Engineer: A phenylalanine sits amid aromatic neighbours near the end of our target, a leucine-rich repeat domain-containing protein from Prevotella disiens.

The target is: MKQKLYSLLVLLGLSATMHAQTEQKLVMKIAPNATAVKFSFKLDGATELKVDFGDESKTFTGNSTDFSEVAYTFAVPSAEERTITVDATNLFTLRGPAAASKIVGVTEVVSDKLANLELAYSDLTTHSTLDLSKCPNLVNASLSSTNLTDIVLPKSEKLSSVIVSPGLTATGSLKSINLEDAPNLTTIGITGASIQYIDLSKHKLLETLIFNFPVKYKDYAK

The starting minibinder is: MRVFLQMLDPDDEDAEFVFVIKRKDGKLRPYIISPEDGISREISLEEFLEIAKEHKFKIRIEE

The predicted pose of the binder on its target:
């Protein structure tokens, strides 16, 4: 009787875990007074991406090999940040614009399939914590010129590349990143960080390290 | 490559040079990138360590 009850509780626990998956989504914040937003994507195992722009949802055709574009024009101005929710169930790659990005935050990411997150040149100062702990298949996070202060990486053997730096107008921003949870990183880029100590002795696959430190100006390029 | 890096003061007002260390053919190959023009130049490991020592930046690199 005691063994049967224990086995039943384990089965119910497993069933609840399988049915308690968090909704697969990526939540963006869009700059106040933005008239439009753009980003690019790739999909894995689907041909449509659903995006909720607030009062309106749209679908966008995509595939696994080519970048496809989301472009949306807001009907009325907003003095407040807007929230956009991307259905991340089949999201494989998200790429922000290379210039004039209106993306000012990525405040939630839950995605089993997201492999590449490319937010370089999006100023994330007002939403400076990026939590990627719910992206177990993430391979690459490209976060140059983002001004992030805190990054939570997934506990994952698949994450291969992380690059993060401040933007042109910012100084010393990154305070926290759990590199030890991503032991198979081959590329680590960290510039402009407020971190006193980084131990990379356990990163046995590391091929490229990008970093800076303060140096009095001299012409070392001779 | 196993890298043990200690940054002393990332908020210093001095010019910040970007360094890239790549592993190639079993060797560490350091590069310096000029902040003025973005041009990358390979330097020797000895030159890299001397720059770090001159600026009292603590770096340990283990192959």
């Amino acid at each position: 009787m005691k063994q049967k009850l224990y086995s039943l509780l384990v089965l119910l626990g497993l069933s609840a875990t399988m049915h308690a998956q968090t909704e697969q989504k990526l939540v963006m914040k869009i700059a106040p007074n933005a008239t439009a937003v753009k980003f690019s994507f790739k999909l894995d195992g689907a041909t449509e991406l659903k995006v909720d722009f607030g009062d309106e949802s749209k679908t966008f055709t995509g595939n696994s090999t080519d970048f496809s574009e989301v472009a949306y024009t807001f009907a009325v101005p907003s003095a407040e940040e807007r929230t956009i929710t991307v259905d991340a169930t089949n999201l494989f790659t998200l790429r922000g614009p290379a210039a004039a990005s209106k993306i000012v935050g990525v405040t939630e990411v839950v995605s089993d399939k997201l492999a590449n997150l490319e937010l370089a040149y999006s100023d994330l100062t007002t939403h400076s914590t990026l939590d990627l702990s719910k992206c177990p298949n993430l391979v690459n996070a490209s976060l140059s010129s983002t001004n992030l202060t805190d990054i939570v990486l997934p506990k994952s053997e698949k994450l291969s590349s992380v690059i993060v730096s401040p933007g042109l107008t910012a100084t010393g921003s990154l305070k926290s990143i759990n590199l030890e949870d991503a032991p198979n990183l081959t590329t680590i880029g960290i510039t402009g960080a407020s971190i006193q100590y980084i131990d990379l002795s356990k990163h046995k696959l590391l091929e490229t390290l990008i970093f800076n430190f303060p140096v009095k100006y001299k012409d070392y390029a001779k | 490559m196993r890298v043990f890096l200690q940054m002393l003061d990332p908020d210093d007002e001095d010019a910040e040079f970007v360094f890239v260390i790549k592993r190639k053919d079993g060797k560490l190959r350091p590069y310096i990138i000029s902040p003025e023009d973005g041009i990358s130049r390979e330097i020797s490991l000895e030159e890299f360590l001397e720059i770090a020592k001159e600026h009292k930046f603590k770096i340990r690199i283990e192959e």

How do they meet?

Analyst: That residue is the target's Phe213, on a strand that pairs with the binder's first strand. The binder has 63 residues, so any higher number here belongs to the target. All structures and binding changes are computed predictions, not measurements.

Engineer: What if we mutate binder methionine 1 to tryptophan, phenylalanine 4 to valine and histidine 55 to tryptophan?

Analyst: That is expected to hurt. Originally Met1 touches target Leu206 and Glu207, Phe4 meets Tyr197 and Asp199, and His55 hydrogen-bonds to Lys216's backbone. The mutant cannot be placed reliably, so no single mutation takes the blame.

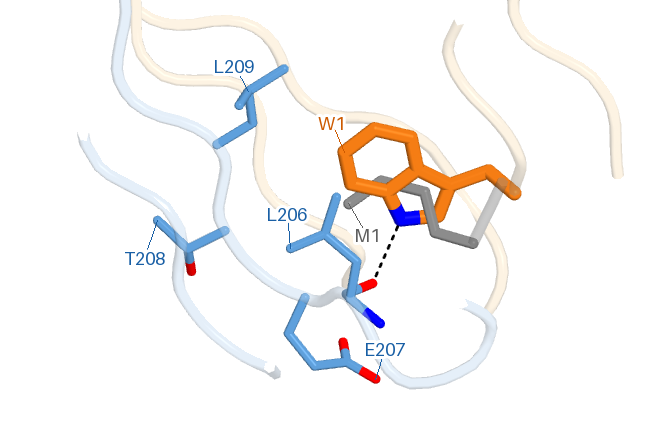
Methionine 1 (gray, old) to tryptophan (orange, new), beside target Leu206 through Leu209 (blue). Throughout, dashed lines are the polar contacts of just the one model drawn; the discussion ignores those that don't recur across predictions.

Engineer: And methionine 1 to arginine alone?

Analyst: It is predicted to improve binding and becomes the baseline for further mutations. Arg1 gives up methionine's contacts and the binder shifts, bringing Pro10 against target Tyr217 and Ile21 against Leu209. Releasing the terminus may allow a better fit.

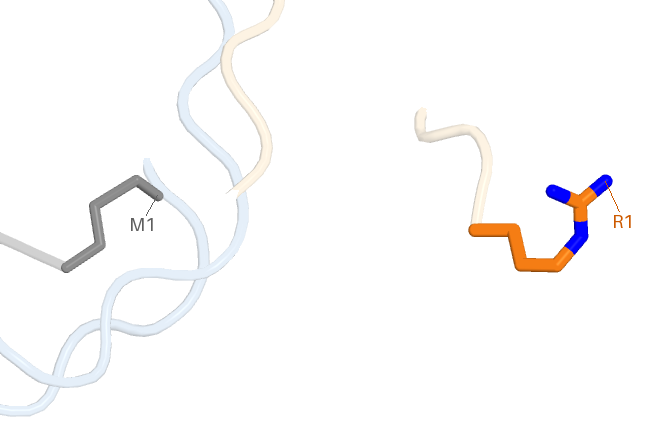
Methionine 1 to arginine, with the old binder laid onto the new pose.

Engineer: What about glutamate 36 to leucine with isoleucine 51 to valine?

Analyst: This is a poorer predicted binder. Loop residue 36 still touches target Tyr217 but loses its hydrogen bond, while the smaller Val51 keeps Phe213 and adds Tyr220. The missing bond may matter, though neither mutation is isolated.

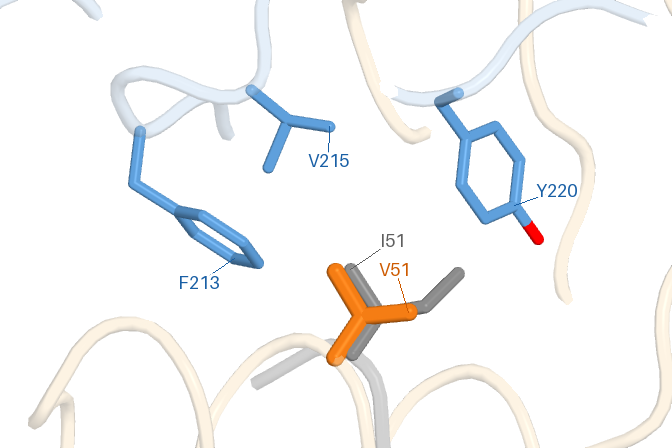
Isoleucine 51 to valine, near target Phe213, Val215 and Tyr220.

Engineer: Leucine 8 to alanine, phenylalanine 17 to isoleucine and arginine 23 to lysine?

Analyst: They are expected to hurt greatly. The pose moves, and although Ile17 keeps the ring's packing partners, Lys23 loses arginine's hydrogen bonds to the backbone of target His203 and Leu206. Lysine's single amine may substitute poorly despite its matching charge.

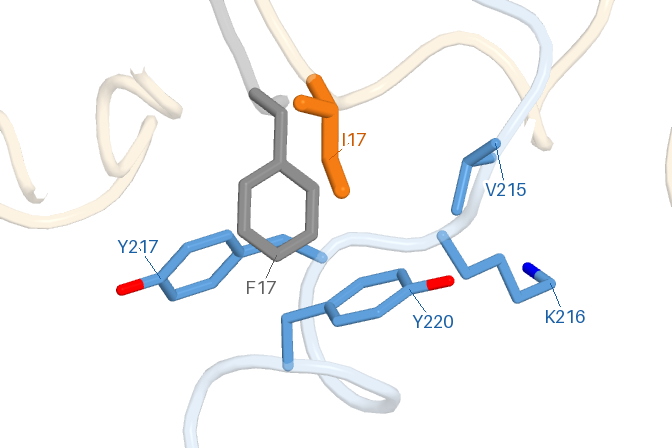
Phenylalanine 17 to isoleucine, near target Val215, Tyr217 and Tyr220.

Engineer: How about leucine 8 to phenylalanine, phenylalanine 19 to leucine and isoleucine 51 to leucine?

Analyst: That mutant is a far poorer predicted binder, with no dependable placement. In the baseline, Phe19 lies against target Phe211, Phe213 and Val215, Ile51 meets Phe213, and Leu8 has no lasting contact. Reshaping that hydrophobic cluster is a plausible cause.

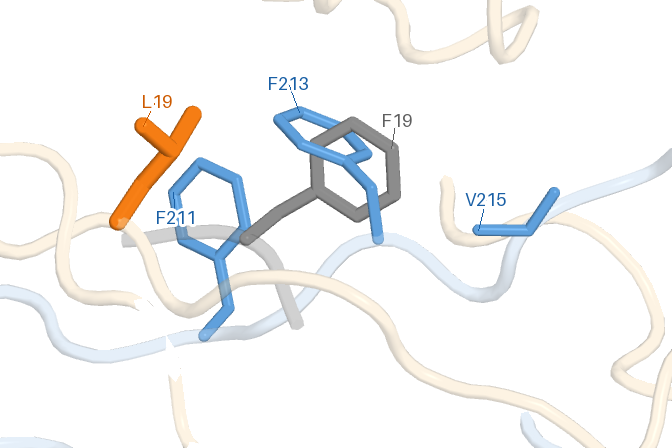
Phenylalanine 19 to leucine, facing target Phe211, Phe213 and Val215.

Engineer: Valine 3 to alanine, valine 18 to threonine and valine 20 to isoleucine?

Analyst: Together they are predicted to improve binding greatly, and all join the baseline. Ala3 leaves target Ile210, Ile20 stays against it, and Thr18 only grazes the target, as valine does. New backbone hydrogen bonds link binder Ala15 to Val215 and binder Phe17 to Phe213. Longer strand pairing may explain the gain, but the credit cannot be divided.

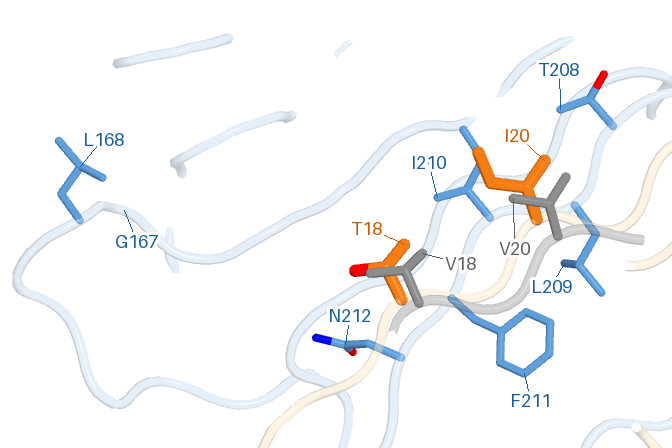
Valine 18 to threonine and valine 20 to isoleucine, along target Thr208 through Asn212.

Engineer: What do arginine 23 to glutamate and glutamate 62 to histidine do?

Analyst: They are predicted to impair binding severely. Glu23 keeps its backbone pairing with target Glu207 but loses the bonds to His203 and Leu206, probably because a carboxylate cannot donate to carbonyls. Near the binder's end, His62 also forfeits a salt bridge with Lys204.

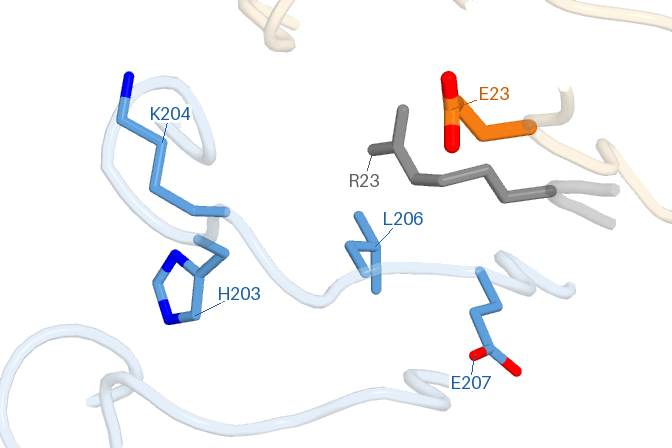
Arginine 23 to glutamate, near target His203, Leu206 and Glu207.

Engineer: Phenylalanine 19 to leucine, now with lysine 56 to phenylalanine?

Analyst: The pair is expected to hurt badly, and the pose becomes uncertain. Loop residue Lys56 has no stable target contact to lose. Both mutants carrying Leu19 fare alike, suggesting that the target's two phenylalanines favor an aromatic partner, although this mutation never appears alone.

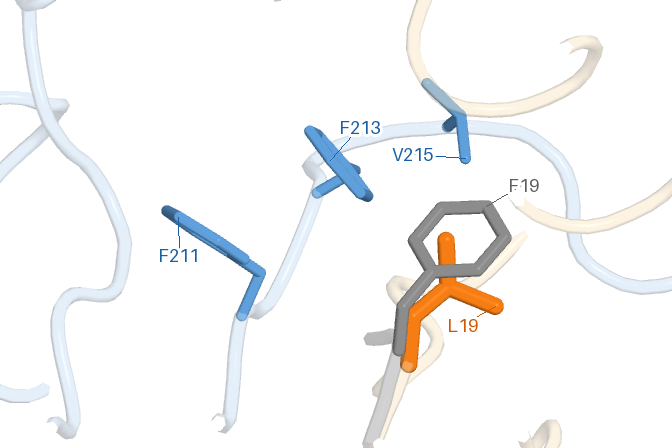
Phenylalanine 19 to leucine, beside target Phe211, Phe213 and Val215.

Engineer: Suppose we return arginine 1 to methionine.

Analyst: The reversal is predicted to impair binding. Met1 settles back onto target Leu206 and Glu207, and the binder shifts, losing Glu13's backbone bond to Tyr217 and Ile21's packing against Leu209. A hydrophobic terminus seems to encourage a less favorable arrangement.

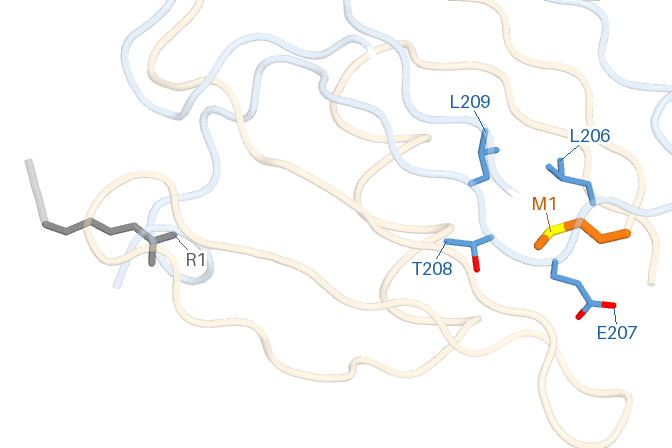
Arginine 1 to methionine near target Leu206 through Leu209, with the old binder laid onto the new pose.

Engineer: Leucine 8 to valine, lysine 58 to leucine and arginine 60 to lysine?

Analyst: Predicted binding is essentially unchanged, so the baseline stays. Position 8 remains unengaged, while 58 and 60, on the binder's fourth strand, keep their backbone bonds to target Gln196, Ile198, Leu200 and Ser201. Such bonds may explain the tolerance. Lys60 adds a salt bridge to Asp199, without a net gain for the mutant.

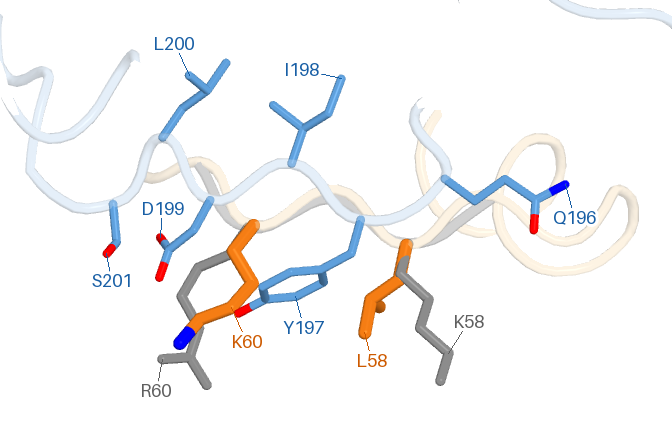
Arginine 60 to lysine and lysine 58 to leucine, along target Gln196 through Ser201.

Engineer: And aspartate 37 to tyrosine?

Analyst: It is expected to hurt. Neither side chain holds the target from this loop, so direct contacts offer no explanation. Elsewhere, binder Glu13 loses its bond to Tyr217 and Phe17 leaves Tyr220, suggesting an indirect effect.

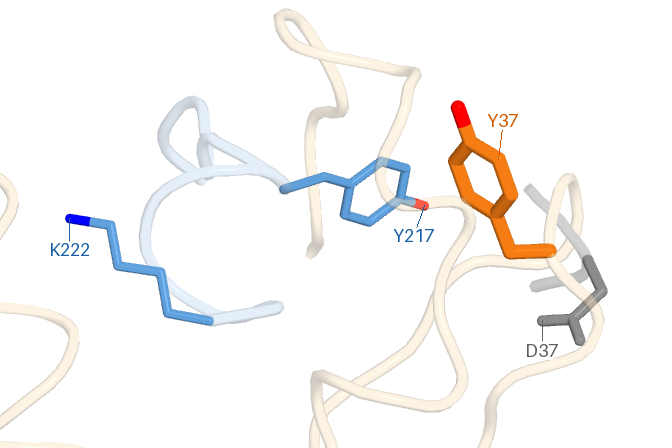
Aspartate 37 to tyrosine, with target Tyr217 and Lys222.

Engineer: Glutamate 54 to isoleucine plus arginine 60 to tyrosine?

Analyst: That gives a much poorer predicted binder. In the second helix, Ile54 removes a negative charge near target Asp219 but trades a hydrogen bond to Tyr220 for packing. Tyr60 keeps the backbone pairing but removes a positive charge beside Asp199. Either polar loss could contribute.

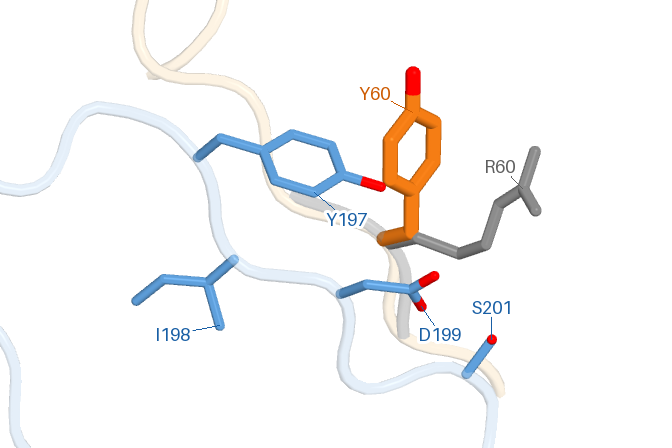
Arginine 60 to tyrosine, near target Tyr197, Asp199 and Ser201.

Engineer: What of leucine 8 to glutamate, aspartate 12 to tyrosine and isoleucine 51 to threonine?

Analyst: These are predicted to impair binding sharply. Positions 8 and 12 lack steady contacts before and after. Ile51 reaches target Phe213, Val215 and Tyr220, whereas Thr51 retains only Phe213. A smaller, polar side chain probably covers this oily patch poorly.

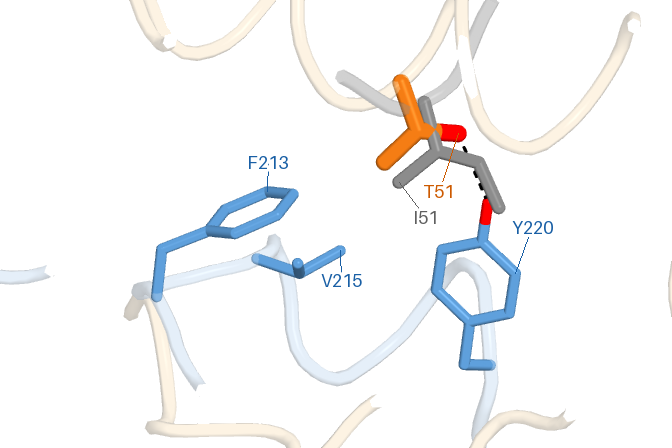
Isoleucine 51 to threonine, facing target Phe213, Val215 and Tyr220.

Engineer: Phenylalanine 17 to histidine, glutamate 54 to aspartate and phenylalanine 57 to aspartate?

Analyst: The combination is expected to hurt a great deal. His17 loses target Tyr217, the shorter Asp54 loses its bond to Tyr220, and Asp57 abandons Ile198, Phe211 and Phe213. Putting a charge at that hydrophobic surface looks costly, though all three may contribute.

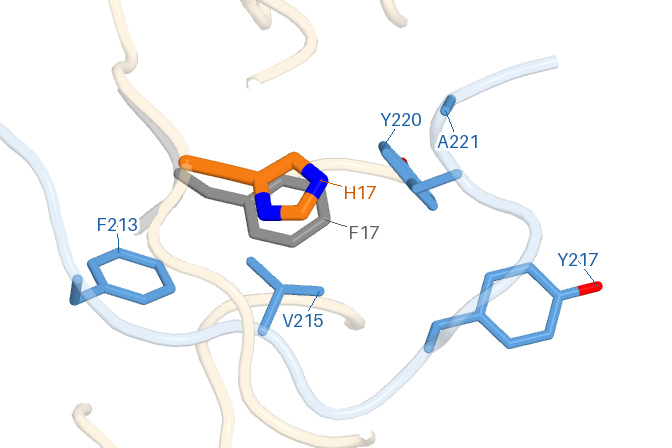
Phenylalanine 17 to histidine, near target Val215, Tyr217 and Tyr220.

Engineer: How do glutamate 16 to phenylalanine and arginine 23 to alanine fare?

Analyst: The mutant is a far poorer predicted binder, without a trustworthy pose. In the baseline, Glu16 rests against target Phe213 and Pro214, where a ring might fit badly. Alanine also cannot make Arg23's side-chain hydrogen bonds.

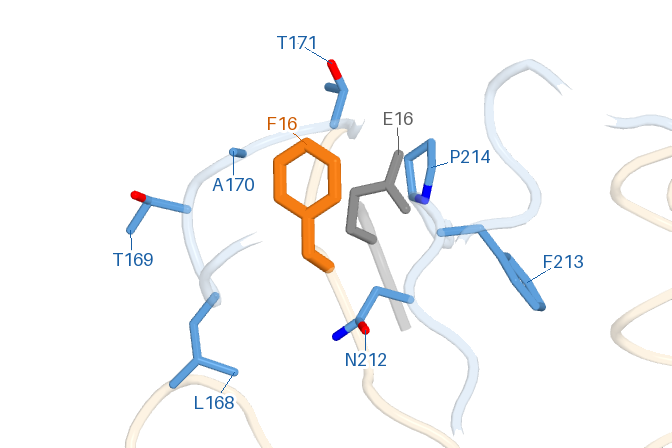
Glutamate 16 to phenylalanine, near target Asn212, Phe213 and Pro214.

Engineer: Aspartate 14 to glutamine with histidine 55 to asparagine?

Analyst: This pair is expected to help and enters the baseline. Position 14 moves from target Val215 to Pro214 and Lys216. Asn55 loses Tyr220 but keeps histidine's other contacts and adds a hydrogen bond to Asp219. Salt bridges also form from binder Asp12 to Lys216 and binder Arg60 to Asp199, so a richer polar network may be responsible.

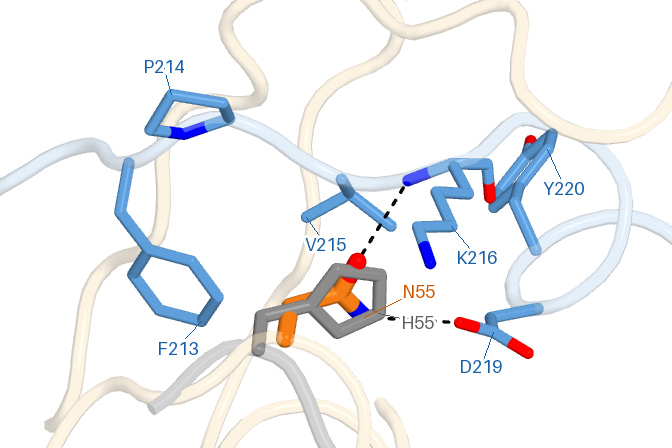
Histidine 55 to asparagine, near target Phe213, Val215, Lys216 and Asp219.

Engineer: Which design is best overall?

Analyst: That baseline, a far better predicted binder than the start. It carries Arg1, Ala3, Gln14, Thr18, Ile20 and Asn55.

Its sequence is: RRAFLQMLDPDDEQAEFTFIIKRKDGKLRPYIISPEDGISREISLEEFLEIAKENKFKIRIEE

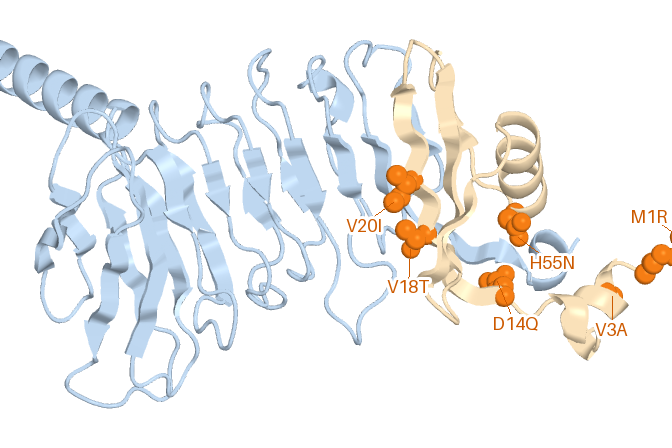
The final complex, with the target pale blue, the binder pale orange and side chains that differ from the start as orange spheres.

Engineer: So what does this target want from a binder?

Analyst: The predictions favor backbone pairing along two stretches: binder residues 13 to 23 with target Glu207 through Tyr217, and binder 58 and 60 with Gln196 through Ser201. They favor covering target Phe211, Phe213, Val215 and Tyr220 with aromatic rings at binder 17, 19, 48 and 57 and isoleucines at 21 and 51. Around that core, they favor arginine at 23, hydrogen-bonding side chains at 36, 54 and 55, and complementary charges at 12, 60 and 62.

They disfavor methionine at 1 and tyrosine at 37. Less certainly, since those mutations come in groups, they also disfavor shrinking the core residues, making them polar or removing the surrounding hydrogen bonds.